# Covering an exposed sheet on a single-stranded DNA-binding protein

An exposed β-sheet poses a mixed chemical problem: its nonpolar side chains lie among charged ones, while its edge offers backbone groups that need hydrogen-bond partners. Here the sheet belonged to a single-stranded DNA-binding protein from an unclassified Isoptericola, and the binder was a 75-residue miniprotein with three helices and a short strand.

Target sequence: MNEVSITVGGFVGTKPTLNRSPNGVEWTTFRVASTRRVRDPRNGEWSDGQTLWFTVKSFRAGARNVAESLSQGDPVVVAGRLSTEEWVDKEGKDRWQLVIDANAVGPDATRGLARFTRVVDRADREADPEAGREPDRDAEREDLPEAADPWADPGARTPGADEEAEEPVPVGG

Starting binder: GSSEEEKAERFFRKFQRRMEEIARAARRLARQGASAAEIQKEMQKMLQEIFREFQAEGLPELFRKYFGIDIRIRQ

Predicted structure:
Amino acid sequence: MNEVSITVGGFVGTKPTLNRSPNGVEWTTFRVASTRRVRDPRNGEWSDGQTLWFTVKSFRAGARNVAESLSQGDPVVVAGRLSTEEWVDKEGKDRWQLVIDANAVGPDATRGLARFTRVVDRADREADPEAGREPDRDAEREDLPEAADPWADPGARTPGADEEAEEPVPVGG
Amino acid sequence: GSSEEEKAERFFRKFQRRMEEIARAARRLARQGASAAEIQKEMQKMLQEIFREFQAEGLPELFRKYFGIDIRIRQ
Repeated sequence: MNEVSITVGGFVGTKPTLNRSPNGVEWTTFRVASTRRVRDPRNGEWSDGQTLWFTVKSFRAGARNVAESLSQGDPVVVAGRLSTEEWVDKEGKDRWQLVIDANAVGPDATRGLARFTRVVDRADREADPEAGREPDRDAEREDLPEAADPWADPGARTPGADEEAEEPVPVGG
Repeated sequence: GSSEEEKAERFFRKFQRRMEEIARAARRLARQGASAAEIQKEMQKMLQEIFREFQAEGLPELFRKYFGIDIRIRQ
């Protein structure tokens, strides 16, 4: 069976949330905004146009890494399988969203600096003891989220269970 | 120029409408008792049909250009 795959560059719109099922399966969810840039013909300045929102689900090995590596507002690239989900919101209205079942998630280094810390288990450390010696990234406090994000409180629910807002305000680019 | 921007806007609206149609179809299948796996398979089939149509019209190039989104059908 053929699949529809997608690669999206955008910004992390909600704090990535690590979930665990009762049988121990982990996955991370977050939302990504892909916003069209438009040029104002009156003054030549760039502004934001239409935004497409995607709910990203990262299963399998690395779900915890994704949740620990990304923060709201981060520039991101996501690759995976495209699908849709539907639910009925609290008002009884049918809602839908675009979903990416991710096989790769990474910071978009064309938009800023990123530091990588290798995750090494005990077997790998014994085989290559130098692999974990690189300096870790500098730990700086994350800035507080901007107050204008209308989806700032999705709670612990998956994005597929949340009421979808039509045009969320992305972190400025 | 501006005619490409109008084309991209029409493509954006068409894409949203077609994705909404797929979501409604998925809900109908769920109400009929289809499993999650069956629904996912049917949604992927509908997505492939829509993207083949868009490829024939040259529309995915506009999506990549104006949104930075690349969509492909994988075998």

All structures and binding effects described here were computed, and only experiments could confirm them.

## The helical face and the strand edge

The first step was Ile22Phe + Phe63Met + Arg74His. Ile22, in helix 1, grazed the target's Thr84; Phe63, in helix 3, rested on its Leu52; and Arg74, in the tail, paired backbones with its Glu3 and touched its Ser5. The variant's predicted affinity roughly matched that of the running best, so the starting design stayed. Phe22 settled against Thr84, Met63 only brushed Leu52, and His74 kept the backbone pairing while hydrogen bonding to Ser5. Gains and losses may have cancelled.

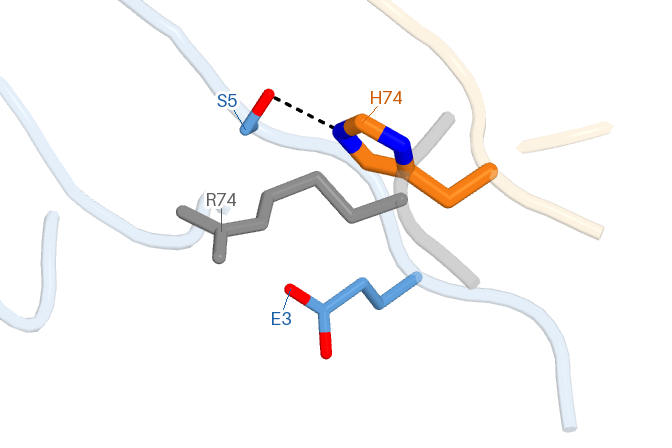
Arg74His beside the target's Glu3 and Ser5, with the old side chain gray, the new one orange and target residues blue. The close-ups each come from a single predicted structure, whose polar contacts are dashed; only those that persist from model to model count as bonds in the text.

Next, Met19Gln changed a helix 1 residue that lay across the target's Thr84, Trp96 and Leu98. This form was predicted to grip the target less tightly and was dropped. It could not be placed reliably on the target. Glutamine has about the reach of methionine, but its amide was probably a poor match for this largely nonpolar patch.

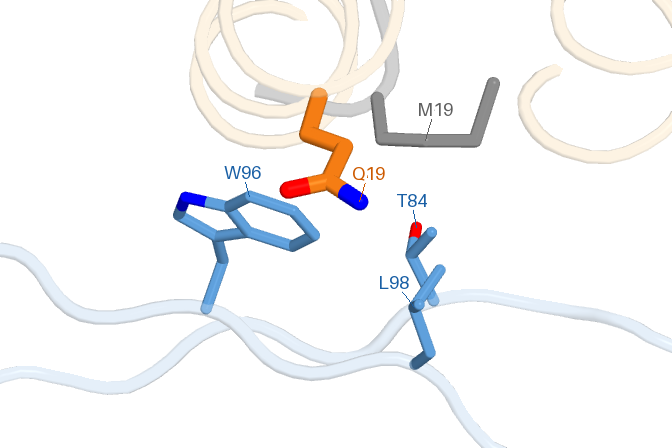
Met19Gln laid onto the earlier design's pose, with the target's Thr84, Trp96 and Leu98.

Met19Leu + Leu47Pro + Phe51Leu altered the same methionine along with two helix 2 residues that touched the target's Val4. The combination weakened predicted affinity and was discarded. Again the binding geometry was uncertain. Proline within a helix is an obvious suspect because it breaks backbone hydrogen bonding, although either leucine could have contributed.

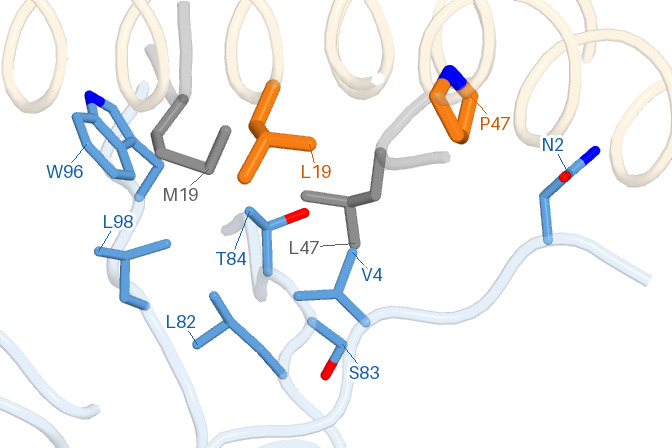
Met19Leu and Leu47Pro near the target's Val4, Thr84, Trp96 and Leu98.

Arg72Ala trimmed a residue of the binder's strand whose backbone hydrogen bonded to the target's Ser5. The binder with Arg72Ala about matched the running best in the prediction and was not adopted. Alanine kept the same bonds, suggesting that the main chain did the work here.

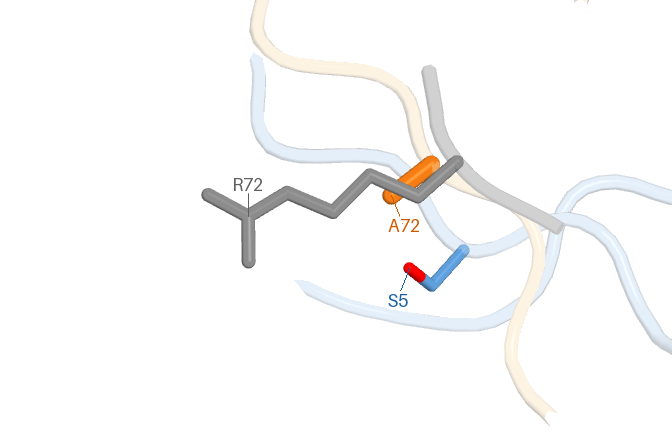
Arg72Ala opposite the target's Ser5.

## Along helix 1 and across to helix 2

Arg27Tyr replaced a helix 1 arginine that leaned on the target's Glu86. The computed verdict was essentially neutral, and arginine stayed. Tyrosine also leaned on Glu86, while elsewhere the binder's Glu5 formed a salt bridge with the target's Arg36. Arg27 had made no salt bridge in this pose, so there may have been little to lose.

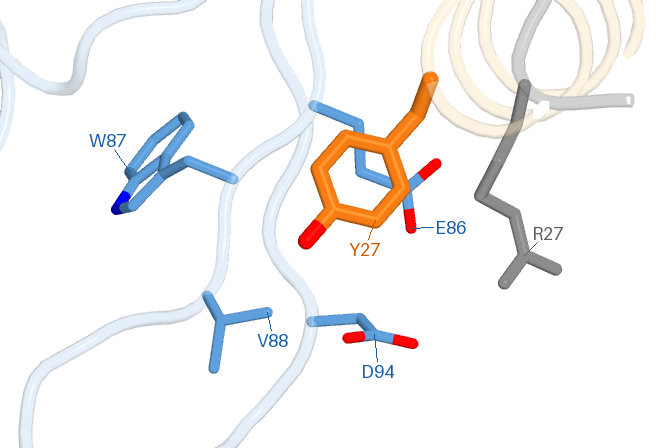
Arg27Tyr among the target's Glu86, Trp87, Val88 and Asp94.

Ala8Phe enlarged a residue early in helix 1 that had no consistent contact with the target. Predicted engagement intensified greatly, and this variant became the running best. Phe8 lay against the target's Arg36, plausibly because an aromatic face suits both the aliphatic stem and the flat, positive tip of arginine. Farther along, the binder's Ile22 and Ala26 reached the target's Glu86 and Arg27 reached its Val88, though Glu20 left its Trp96.

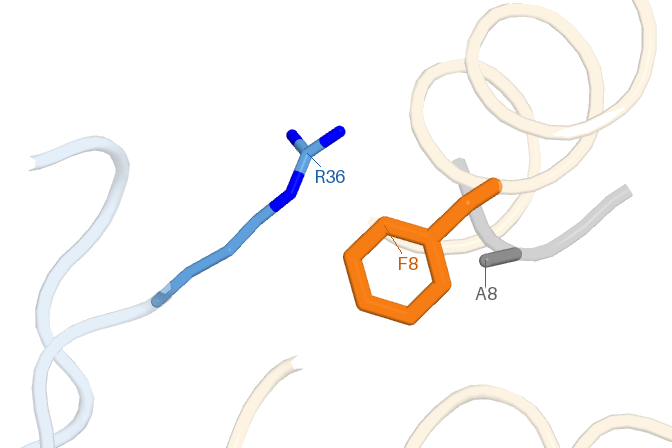
Ala8Phe next to the target's Arg36.

Ala26Tyr + Gln44Ser + Arg72Lys followed. Ala26 touched the target's Glu86; Gln44, in helix 2, hydrogen bonded to the backbone of its Leu82 and touched its Ser83; and Arg72 paired with its Ser5. Predicted affinity decreased relative to the running best, which was retained. Tyr26 reached the target's Glu86 and Trp87, and Lys72 kept the pairing, but Ser44 fell out of contact. Serine was probably too short to replace glutamine, though its effect was not isolated.

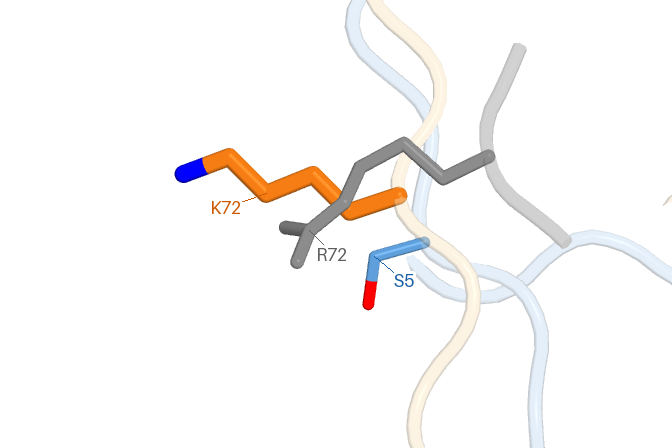
Arg72Lys opposite the target's Ser5.

Ala26Leu + Gln44Ser + Gln48Asp revisited Ala26 and Gln44, with those same contacts, and added a helix 2 glutamine that lay against the target's Asn2 and Val4. This form was predicted to grip far less tightly and was rejected. No dependable complex emerged. Shortening both glutamines may have withdrawn helix 2's polar contacts, and aspartate also favors helices poorly, but Leu26 could share the blame.

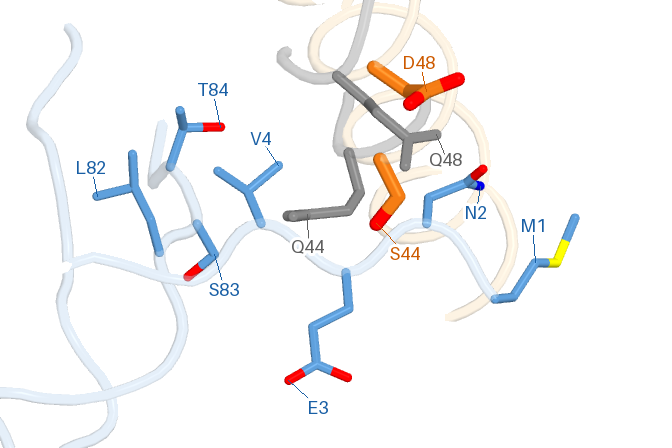
Gln48Asp and Gln44Ser laid onto the earlier design's pose, near the target's Asn2, Val4, Leu82 and Ser83.

Arg27Leu returned to the binder's Arg27, which by now touched the target's Val88, hydrogen bonded to the backbone of its Gly92 and formed a salt bridge with its Asp94. The mutation weakened predicted affinity and was not kept. Leucine touched the target's Glu86, Trp87, Val88 and Asp94, but could make neither polar bond. Losing them likely explained the decline; tyrosine had been tolerated earlier, before those bonds existed.

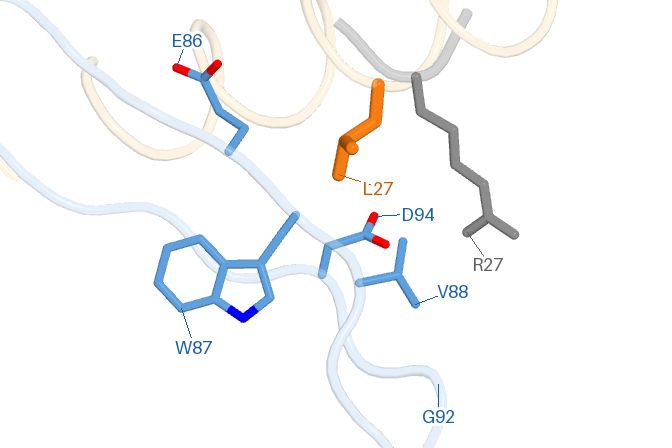
Arg27Leu among the target's Glu86, Trp87, Val88, Gly92 and Asp94.

## The strand and the surface around the target's Arg36

Ile71Leu rearranged a side chain on the binder's strand that rested on the target's Ile6. The resulting binder was expected to bind about as well as the running best, and isoleucine remained. Leucine touched Ile6 too, so nonpolar bulk seemed to matter more than the position of the branch.

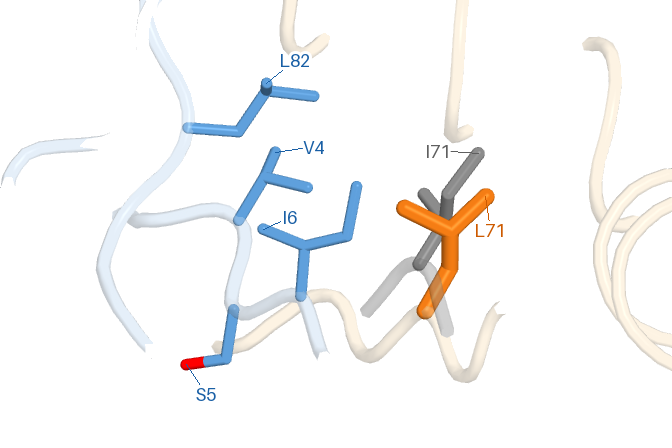
Ile71Leu near the target's Val4, Ser5, Ile6 and Leu82.

Glu9Leu + Phe12Asp + Ala23Asn lay entirely in helix 1. Glu9 formed a salt bridge with the target's Arg36 and a hydrogen bond with its Gln50, Phe12 covered its Gln50 and Leu52, and Ala23 sat against its Asp94 and Trp96. The computed verdict was strongly unfavorable, leaving the running best in place. The variant had no trustworthy bound arrangement. Removing a charge pair while putting polar groups against nonpolar surface offered several plausible causes that could not be separated.

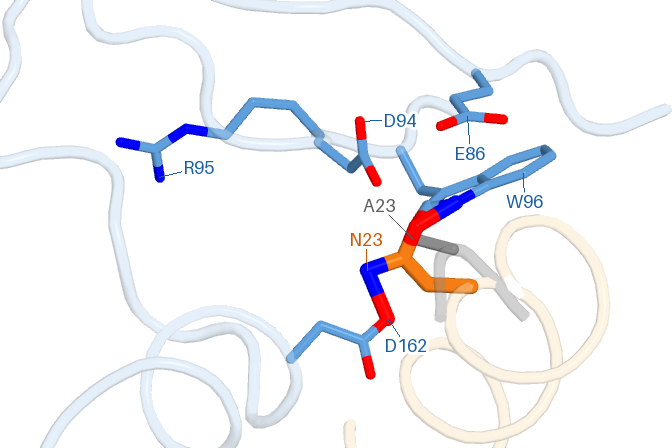
Ala23Asn near the target's Glu86, Asp94, Arg95 and Trp96.

Phe67Leu + Arg72Ser + Ile73Val came next. Phe67, in helix 3, touched the target's Ser34, Thr35, Arg36, Gln50 and Leu52, with a backbone hydrogen bond to Ser34. Arg72 paired with the target's Ser5, and Ile73 skimmed its Glu3. Modelled engagement intensified greatly, and all three mutations entered the running best.

Leu67 gave up Gln50 and the hydrogen bond but kept the other contacts, Ser72 preserved the pairing, and Val73 met the target's Val4. Elsewhere, the binder's Phe8 reached Gln50, Phe15 reached Leu52 and Leu47 reached Val4, while Met19 left the target's Thr84. Smaller side chains may have let their neighbors settle closer, but no single mutation could be credited.

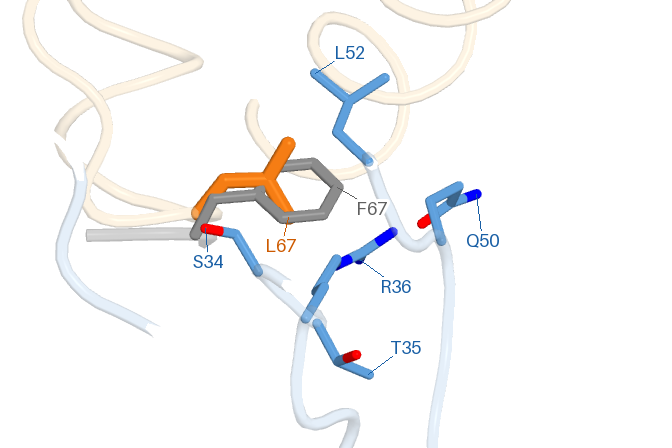
Phe67Leu against the target's Ser34, Thr35, Arg36, Gln50 and Leu52.

Ser72His put a ring at the binder position that paired backbones with the target's Ser5. Predicted affinity roughly matched the running best, so serine stayed. The pairing survived, as it had with alanine and lysine, again pointing to a main-chain role.

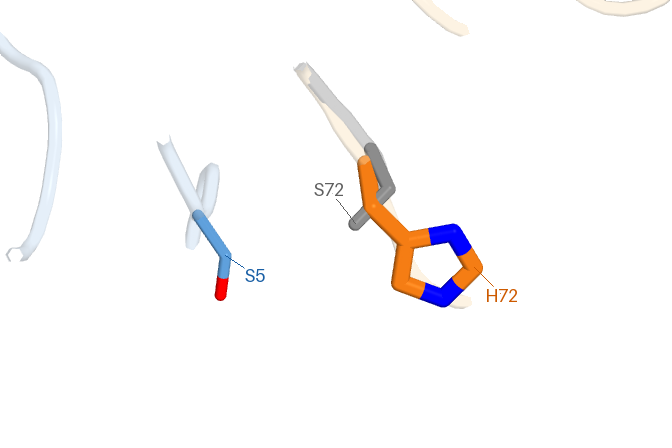
Ser72His opposite the target's Ser5.

## The helix 1 face and the margins

Phe15Trp + Ile22Tyr + Ala23Arg enlarged three helix 1 residues. Phe15 rested on the target's Leu52 and Leu98, Ile22 on its Glu86, and Ala23 on its Trp96. This form was predicted to hold the target much less tightly and was set aside. Trp15 kept only Leu52, Tyr22 lost contact, and Arg23 stayed on Trp96. The binder's Arg27 also lost the target's Val88 and Gly92, suggesting that the combined bulk had displaced the helix.

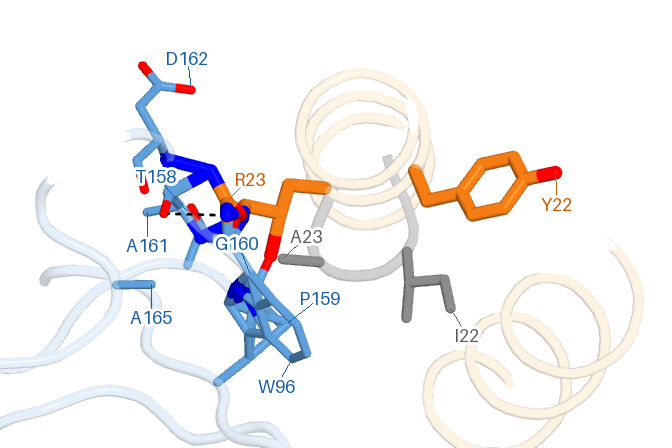
Ala23Arg and Ile22Tyr with the target's Trp96 and residues including Pro159 and Asp162.

Glu9Asp shortened the binder acid that formed a salt bridge with the target's Arg36. It left predicted affinity much as it was and was not carried forward. Aspartate kept the bridge and added a hydrogen bond to the target's Gln50, so either length of acid appeared adequate.

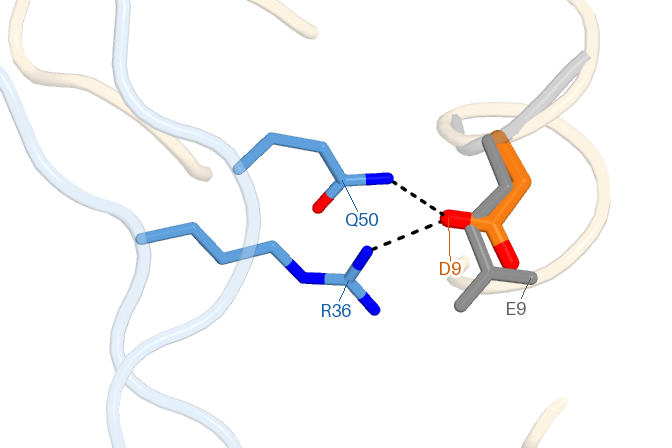
Glu9Asp beside the target's Arg36 and Gln50.

Arg74Lys changed a tail residue that by then only brushed the target's Met1 and Glu3. The binder with Arg74Lys about matched the running best in the prediction, and arginine was retained. Lysine made no lasting contact, consistent with a peripheral position.

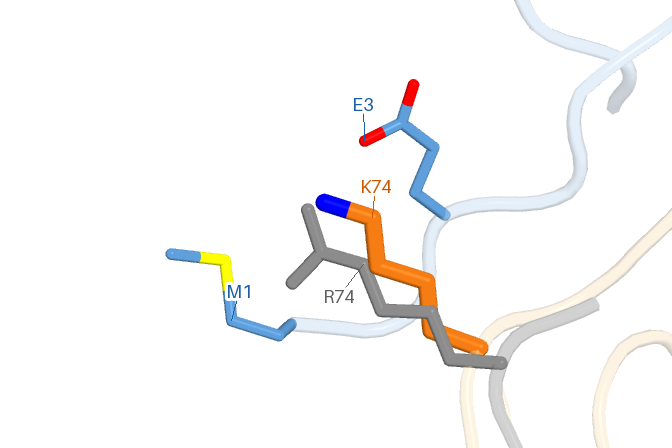
Arg74Lys near the target's Met1 and Glu3.

Ala36Pro altered a helix 2 residue of the binder that had no persistent contact with the target. The computed verdict was about neutral, and alanine stayed. Proline made no lasting contact either, and was perhaps tolerated because it lay near the start of the helix, where it disrupts little.

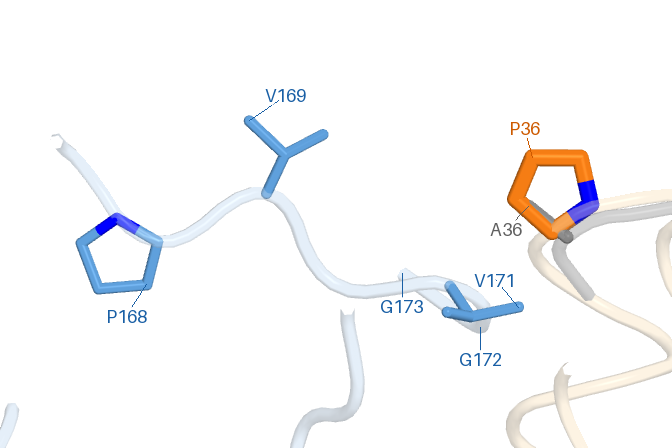
Ala36Pro with the target's Pro168, Val169 and Val171.

## The whole interface

The best design overall carried Ala8Phe + Phe67Leu + Arg72Ser + Ile73Val. It was predicted to bind far better than the starting design, with a confidently modelled interface.

Final binder: GSSEEEKFERFFRKFQRRMEEIARAARRLARQGASAAEIQKEMQKMLQEIFREFQAEGLPELFRKYLGIDISVRQ

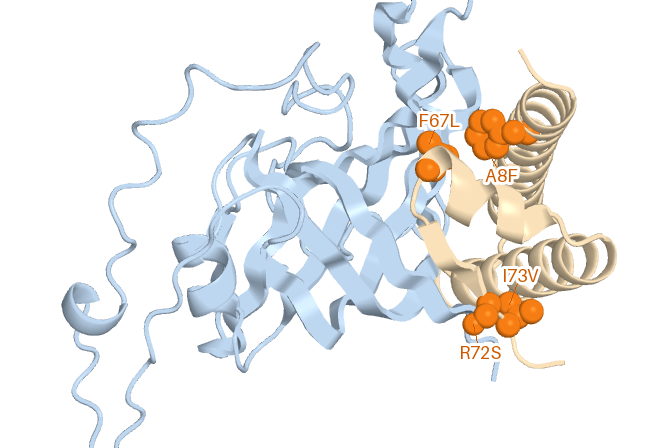
The final complex, with the target pale blue, the binder pale orange and side chains that differ from the start as orange spheres.

The predictions favored surrounding the target's Arg36 with an aromatic ring at binder position 8, the clearest isolated gain, and acids at 5 and 9. They favored nonpolar cover for the target's Leu52, Trp96 and Leu98, supplied by the binder's Phe12, Phe15, Met19, Ala23, Phe63 and Leu67. Once within reach of the target's Gly92 and Asp94, binder position 27 did better with arginine than with leucine.

At the sheet edge, the favored design paired backbones through binder positions 68, 70 and 72, while Leu47, Ile69, Ile71 and Val73 covered the target's Val4, Ile6 and Val8. The binder's Gln44 and Gln48 reached nearby target backbone, and positions 72 and 74 appeared permissive.

The predictions argued against a polar amide at binder position 19. On the weaker evidence of combined mutations, they also disfavored shortening the helix 2 glutamines, placing proline in mid-helix, putting charge at position 12, and crowding the helix 1 face with several larger side chains at once.